Engineer: The target is a Nif11 family protein from a Desulfobacteraceae bacterium.

Target sequence: MQQKINRKKSMVDFIVAAVEDRSLGVEFARNLKSQTKAKEILAYLHGLGYVGITIENCEQILGIVNKYGKAGEDPLQ

Starting binder: SNRDERIKYIVSKAKDYAKELKSAEGEEREEIRIFLAILLEMAEIFSDDLDDELWEEIEEIREEVEEEED

In silico complex, binder last:
């Protein structure tokens, strides 16, 4: 069973690939540090072939990055 | 069931990244920390009915990471 053209690769497919290939996962995290918009994340992941990933998935990722990393803002608040 | 196995696999790998974080430094440490946060949050999002054992495993990893930030 090797026909996977019928199934779009989604977010979970990317996360599995990224944990299996450490350089992919780390490179993804590195790219997220420089990206500030969900559309940029979407374009990156679609460019890798994960066309089932939605803008909502990317908004979730961006939220995680902002929660655990500083987006260049002072943490005064 | 394939979904459940994939989520368990993701959490298992997150444990490995948490161990690597202990010896990582500089930008590599930050990259691992961010990716680890993504893995854990996505595991929760992907799982509609998060089983108690998996939930505890995720929380243990989070507590381990928080201790490292001290």
């Amino acid at each position: 069973m090797q026909q996977k053209i019928n199934r779009k690769k989604s977010m979970v497919d990317f996360i599995v690939a990224a944990v299996e290939d450490r350089s992919l996962g780390v490179e993804f995290a590195r790219n997220l540090k420089s990206q500030t918009k969900a559309k940029e994340i979407l374009a990156y992941l679609h460019g890798l072939g994960y066309v089932g990933i939605t803008i909502e998935n990317c908004e979730q990722i961006l939220g995680i990055v902002n929660k655990y990393g500083k987006a260049g803002e002072d943490p005064l608040q | 069931s394939n979904r459940d196995e994939r989520i368990k696999y993701i959490v298992s790998k997150a444990k490995d990244y948490a161990k690597e974080l202990k010896s990582a430094e500089g930008e590599e440490r930050e990259e691992i920390r961010i990716f680890l946060a993504i893995l854990l949050e996505m595991a929760e999002i992907f799982s509609d009915d998060l089983d108690d054992e998996l939930w505890e495993e995720i929380e243990e990893i989070r507590e381990e990471v928080e201790e490292e930030e001290d």

Analyst: All structures and binding effects here are computed, not measured.

Engineer: The first mutant is I34F with I61L. Binder I34, in helix 2, rests on target Y68, while binder I61, in helix 3, has no steady target contact. Say whether the pair raises predicted binding.

Analyst: It does, and this becomes the template. F34 keeps target Y68 and also reaches A29 and K33, while L61 stays off the interface. The broader ring plausibly covers more surface, though neither mutation is tried alone.

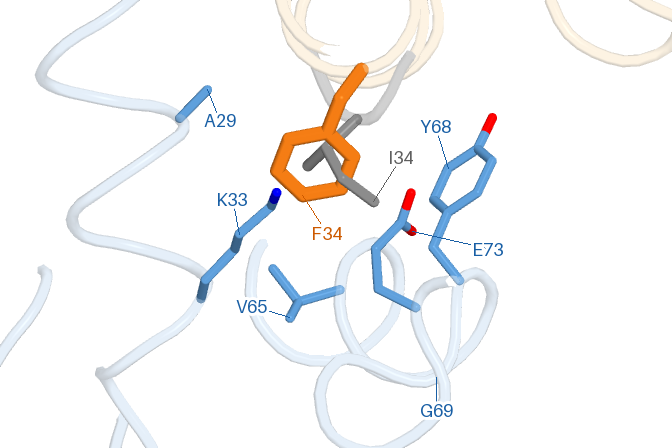
I34F, old side chain gray and new orange, with target residues including A29, K33 and Y68 in blue. These views use one predicted model apiece and draw its polar contacts as dashes; a bond that most other predictions lack is treated as absent in the text.

Engineer: Next come Y17F, E27A and R62A. Binder Y17, in helix 1, lies against target V19 and R22 and hydrogen-bonds to V19's backbone. Binder E27 makes no steady contact, and R62 sits near the like-charged target K67. Tighter or looser in the model?

Analyst: Looser. F17 keeps the packing but lacks the hydroxyl for that hydrogen bond, a likely cost. Neither alanine engages the target.

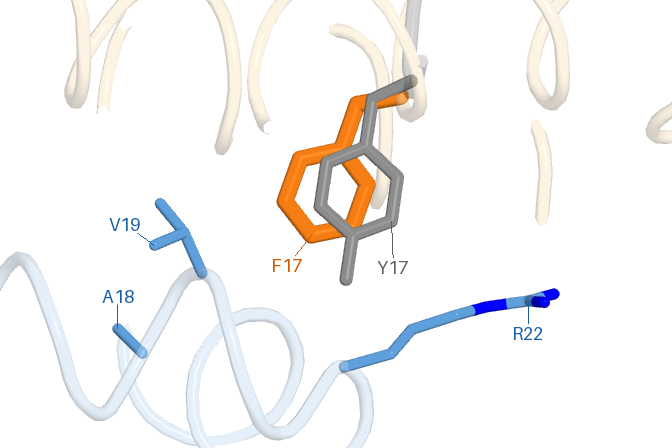
Y17F with target A18, V19 and R22.

Engineer: In helix 1, binder R6 touches target V12 and V16 and pairs with D13. Binder Y9 and I10 both cover target V16 and V19. Is R6F, Y9F and I10L together predicted to bind worse?

Analyst: Yes, far worse, with no reliable bound structure. Phenylalanine cannot make arginine's salt bridge, but the cause is unresolved.

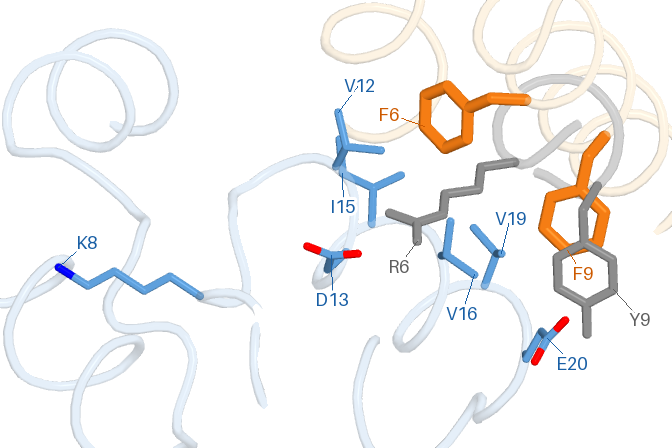
R6F and Y9F with target V12, D13, V16, V19 and E20.

Engineer: In helix 2, binder I38 meets target I64, L39 meets A18, and I45 meets Q60 and I64. Say whether I38V, L39K and I45L raise predicted binding.

Analyst: They don't; they lower it sharply, and the binder's placement becomes uncertain. Lysine brings charge to a nonpolar patch, which is my main suspect, although the other mutations also reshape the packing.

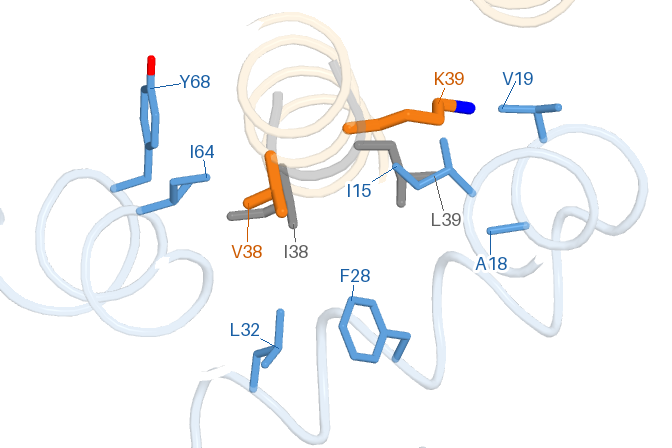
I38V and L39K with target I15, A18, V19 and I64.

Engineer: Binder E31, in helix 2, touches target V26 and forms a salt bridge with R30. Binder F35 lies on target G25 and V26. Tighter or looser predicted binding after E31D and F35Y?

Analyst: Looser. D31 has no steady contact, and Y35 keeps only target G25. The lost salt bridge and V26 packing may explain it, without showing which mutation is responsible.

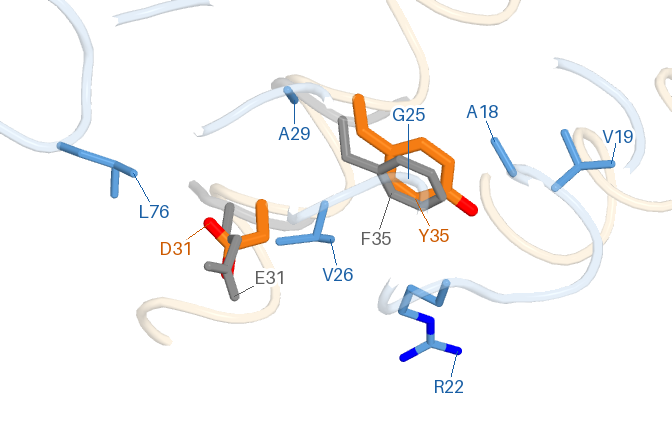
F35Y and E31D with target A18, G25 and V26.

Engineer: Now E31D comes with R6I, replacing the binder's partners for target R30 and D13. Is this mutant expected to bind worse?

Analyst: Yes, worse. I6 keeps target V12 but loses V16 and the D13 salt bridge. D31 pairs with target R30 and K33 this time, so suspicion leans toward position 6.

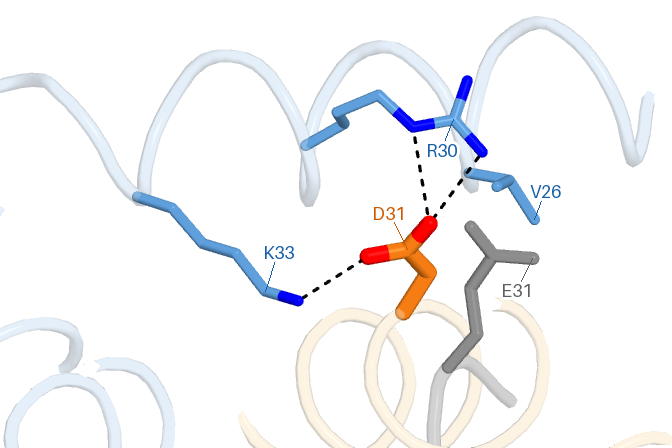
E31D with target V26, R30 and K33.

Engineer: Binder I7 only grazes target V12, while M42, in helix 2, nestles among target M11, F14, I15, F28 and I61. Say whether I7E with M42E raises predicted binding.

Analyst: It doesn't; it falls steeply, and no dependable complex emerges. Burying a carboxylate in that hydrophobic pocket is probably costly, though I7E may contribute.

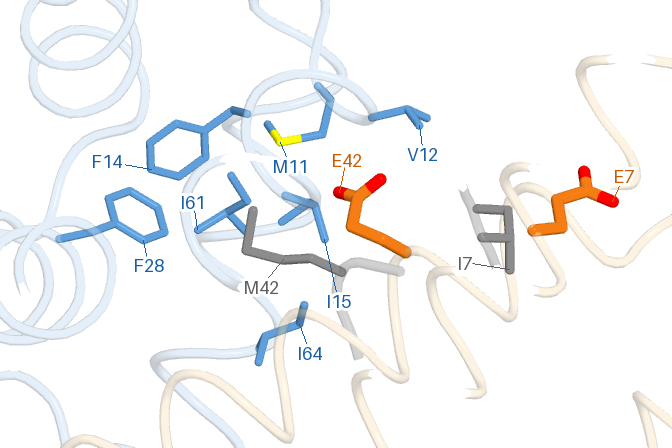
M42E and I7E with target M11, V12, F14, I15, F28 and I61.

Engineer: Take E31D, beside target V26 and R30, with I32L. Binder I32 leans on target R22. Tighter or looser in the prediction?

Analyst: Neither, really, so the template stands. D31 bridges to target R30 and K33, while L32 just brushes R22. The shorter acid seems tolerable when it finds those basic partners.

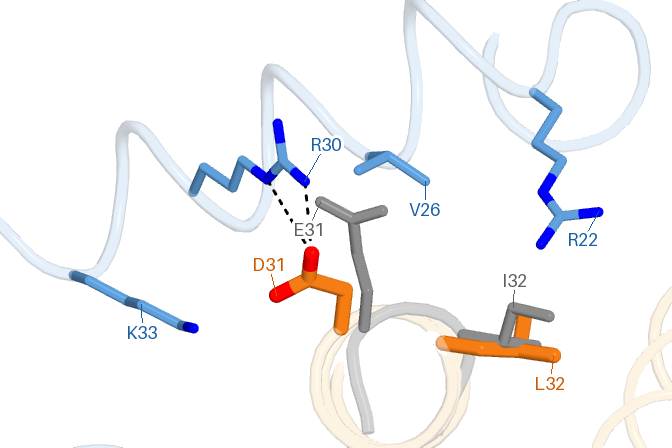
E31D and I32L with target R22, V26, R30 and K33.

Engineer: Binder E41, in helix 2, lies along target I64 and Y68 and pairs with K67. Is E41F, together with E27A away from the interface, predicted to bind worse?

Analyst: Yes, worse. F41 still touches target I64 and Y68 but loses K67, and A27 contacts nothing steadily. Glutamate probably suits this spot by offering both a carbon stem for packing and a charged tip.

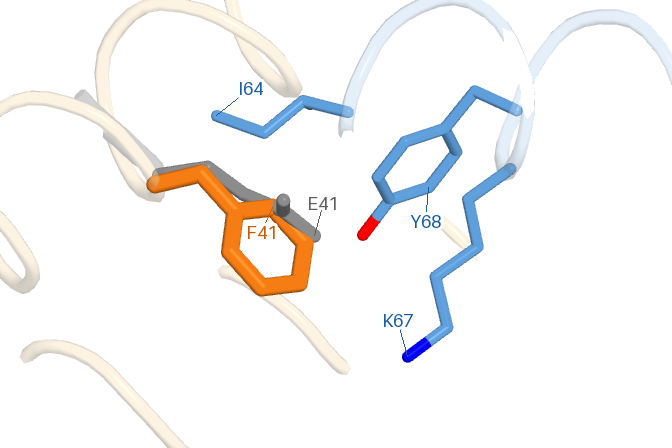
E41F with target I64, K67 and Y68.

Engineer: Binder A37 touches target Y68, L39 touches A18, and S47, in the loop after helix 2, scarcely reaches V12. Say whether A37L, L39I and S47F raise predicted binding.

Analyst: They do, and all three enter the template. L37 stays on target Y68, I39 meets I15, and F47 settles on V12 and I15. Extra hydrophobic coverage is a reasonable explanation, though the credit can't be divided.

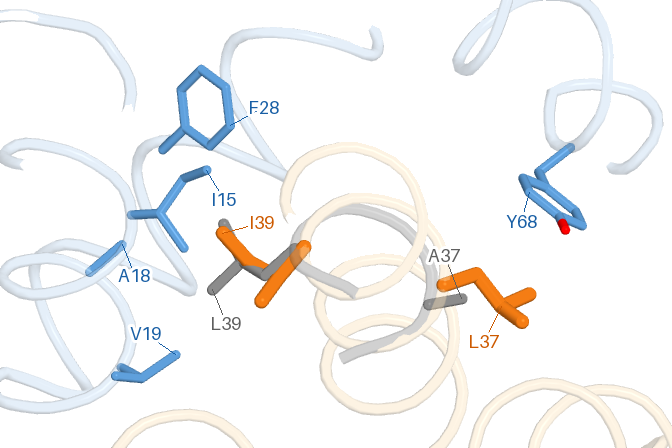
L39I and A37L with target I15, A18, V19 and Y68.

Engineer: Binder I10 covers target I15, V16 and V19, and M42 fills the pocket lined by target F14 and F28. Tighter or looser modelled binding after I10D and M42I?

Analyst: Looser. D10 gives up target I15 and V16 and sits near the like-charged E20. I42 keeps target M11, I15 and I61 but misses both aromatic rings. Charge repulsion and a shorter, branched pocket residue could each hurt.

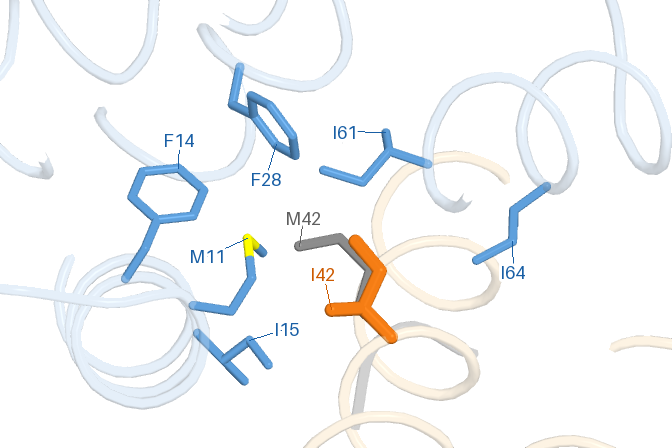
M42I with target M11, F14, I15, F28 and I61.

Engineer: Binder F47 covers target V12 and I15, while E66, in helix 3, touches and hydrogen-bonds to target Y68. Is F47R with E66Y expected to bind worse?

Analyst: Yes, worse. R47 finds no steady partner, and Y66 touches target Y68 without the hydrogen bond. That fits a preference for nonpolar bulk at 47, though either loss could matter.

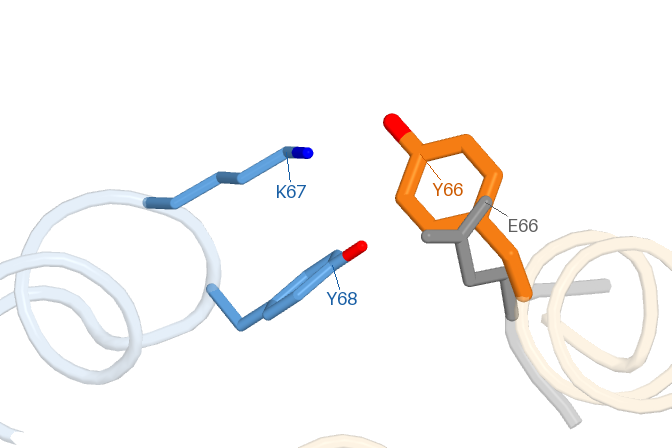
E66Y with target K67 and Y68.

Engineer: Binder E30 has no steady target contact, and F35 now rests on target A18 and G25. Say whether E30K with F35Y raises predicted binding.

Analyst: It does, and both join the template. Y35 hydrogen-bonds to target A18's backbone and lies against R22, G25 and V26, while K30 stays unengaged. That bond may help, but F35Y lacked it in the poorer mutant with E31D, so any benefit appears to depend on context.

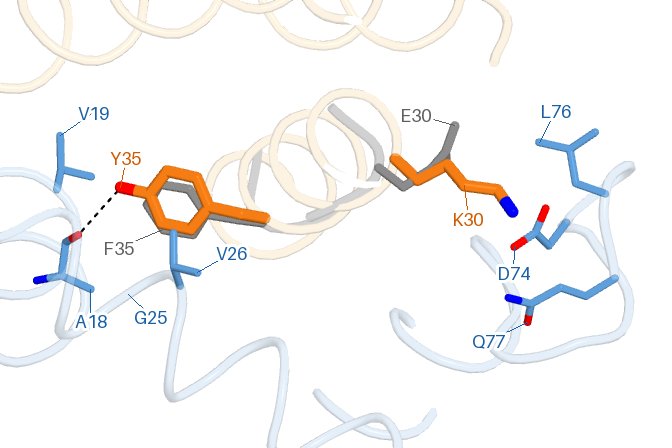
F35Y and E30K with target A18, V19, G25 and V26.

Engineer: Binder E20, in helix 1, forms a salt bridge with target R22, whereas binder D16 and E44 have no steady contacts. Tighter or looser predicted binding after D16G, E20D and E44K?

Analyst: Neither, really, and the template stays. D20 preserves the bridge, and G16 and K44 remain off the interface. Charge seems to matter more than length at binder position 20.

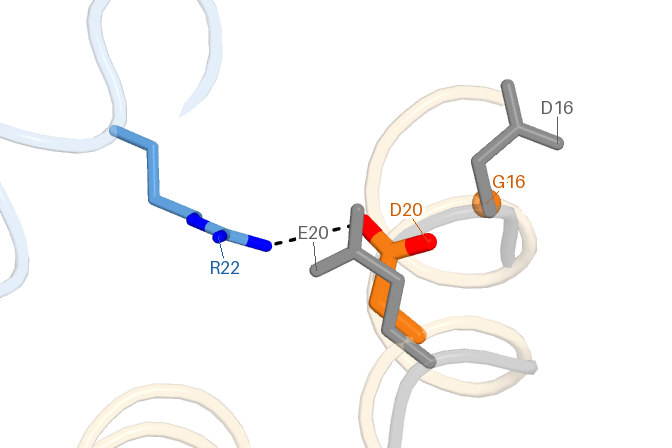
E20D and D16G with target R22.

Engineer: Binder E20 and I32 both contact target R22. Is E20D with I32L going to bind worse in the model?

Analyst: No, about equally, so neither is kept. D20 holds the salt bridge and L32 still leans on target R22, suggesting this flexible arginine accommodates conservative swaps.

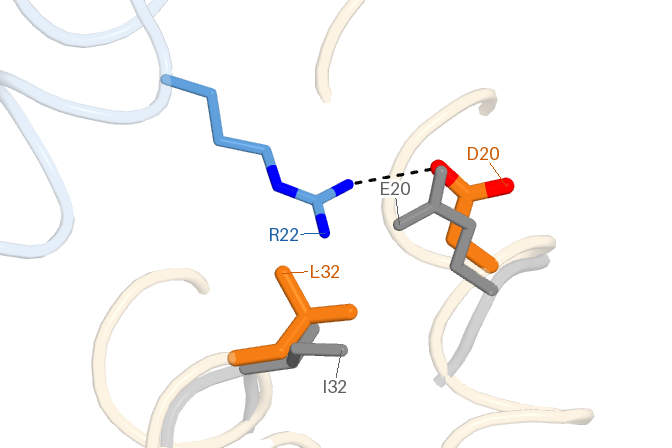
E20D and I32L with target R22.

Engineer: Binder E31 pairs with target R30, L37 touches Y68, and E41 contacts I64, pairs with K67 and hydrogen-bonds to Y68. Say whether E31D, L37D and E41D raise predicted binding.

Analyst: They don't; they lower it greatly. D31 leaves target V26 but bridges to R30 and K33, while D37 and D41 keep their predecessors' partners, so the contacts hardly explain the drop. Aspartate favors helices poorly, and three together may destabilize helix 2.

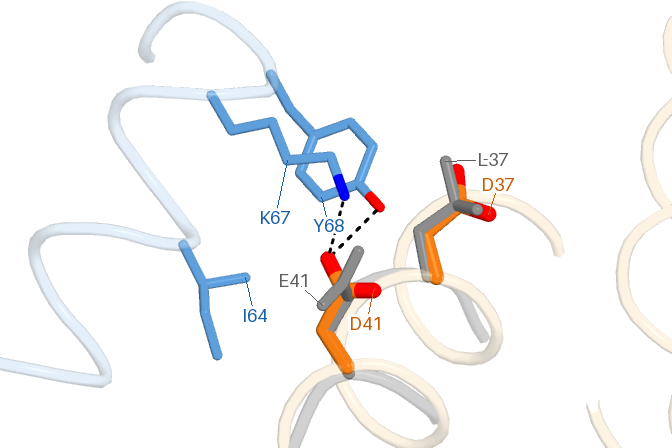
E41D and L37D with target I64, K67 and Y68.

Engineer: Binder I39 now touches target A18 and V19, and F46, late in helix 2, spans target M11, I15, N57 and Q60. Tighter or looser predicted binding after I39V and F46I?

Analyst: Much looser. V39 keeps only target V19, and I46 only M11. Both smaller side chains probably leave gaps at the interface.

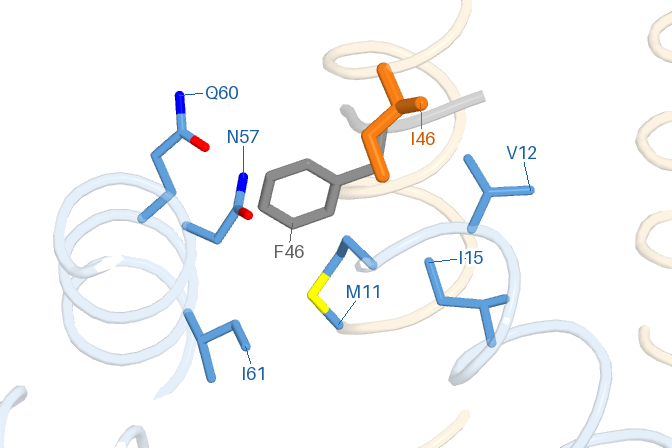
F46I with target M11, I15, N57 and Q60.

Engineer: Which design comes out best overall?

Analyst: The template carrying E30K, I34F, F35Y, A37L, L39I, S47F and I61L. It is predicted to bind far better than the start, with a confidently modelled interface.

Its sequence: SNRDERIKYIVSKAKDYAKELKSAEGEERKEIRFYLLIILEMAEIFFDDLDDELWEEIEELREEVEEEED

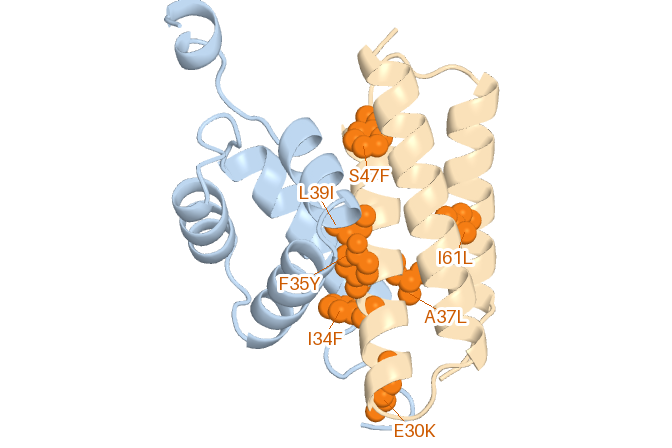
The final complex, target pale blue and binder pale orange, with side chains that differ from the start as orange spheres.

Engineer: What does this target want from a binder?

Analyst: The predictions favor a well-filled hydrophobic face on helix 2 and the following loop, bearing in mind that mutations always came in groups. Binder M42 reaches into the pocket of target M11, F14, I15 and F28, flanked by binder I38, I39, F46 and F47. Binder F34 and L37 cover target Y68, and I10, from helix 1, covers V19.

Around that core, they favor binder tyrosines at 17 and 35 for hydrogen bonds to the backbone of target V19 and A18. They also favor acids at binder 20, 31 and 41, facing target R22, R30 and K67, and arginine at binder 6 near target D13 or E20. Avoid charge at binder 10, 39, 42 and 47, smaller side chains at 39 and 46, and several aspartates together in helix 2.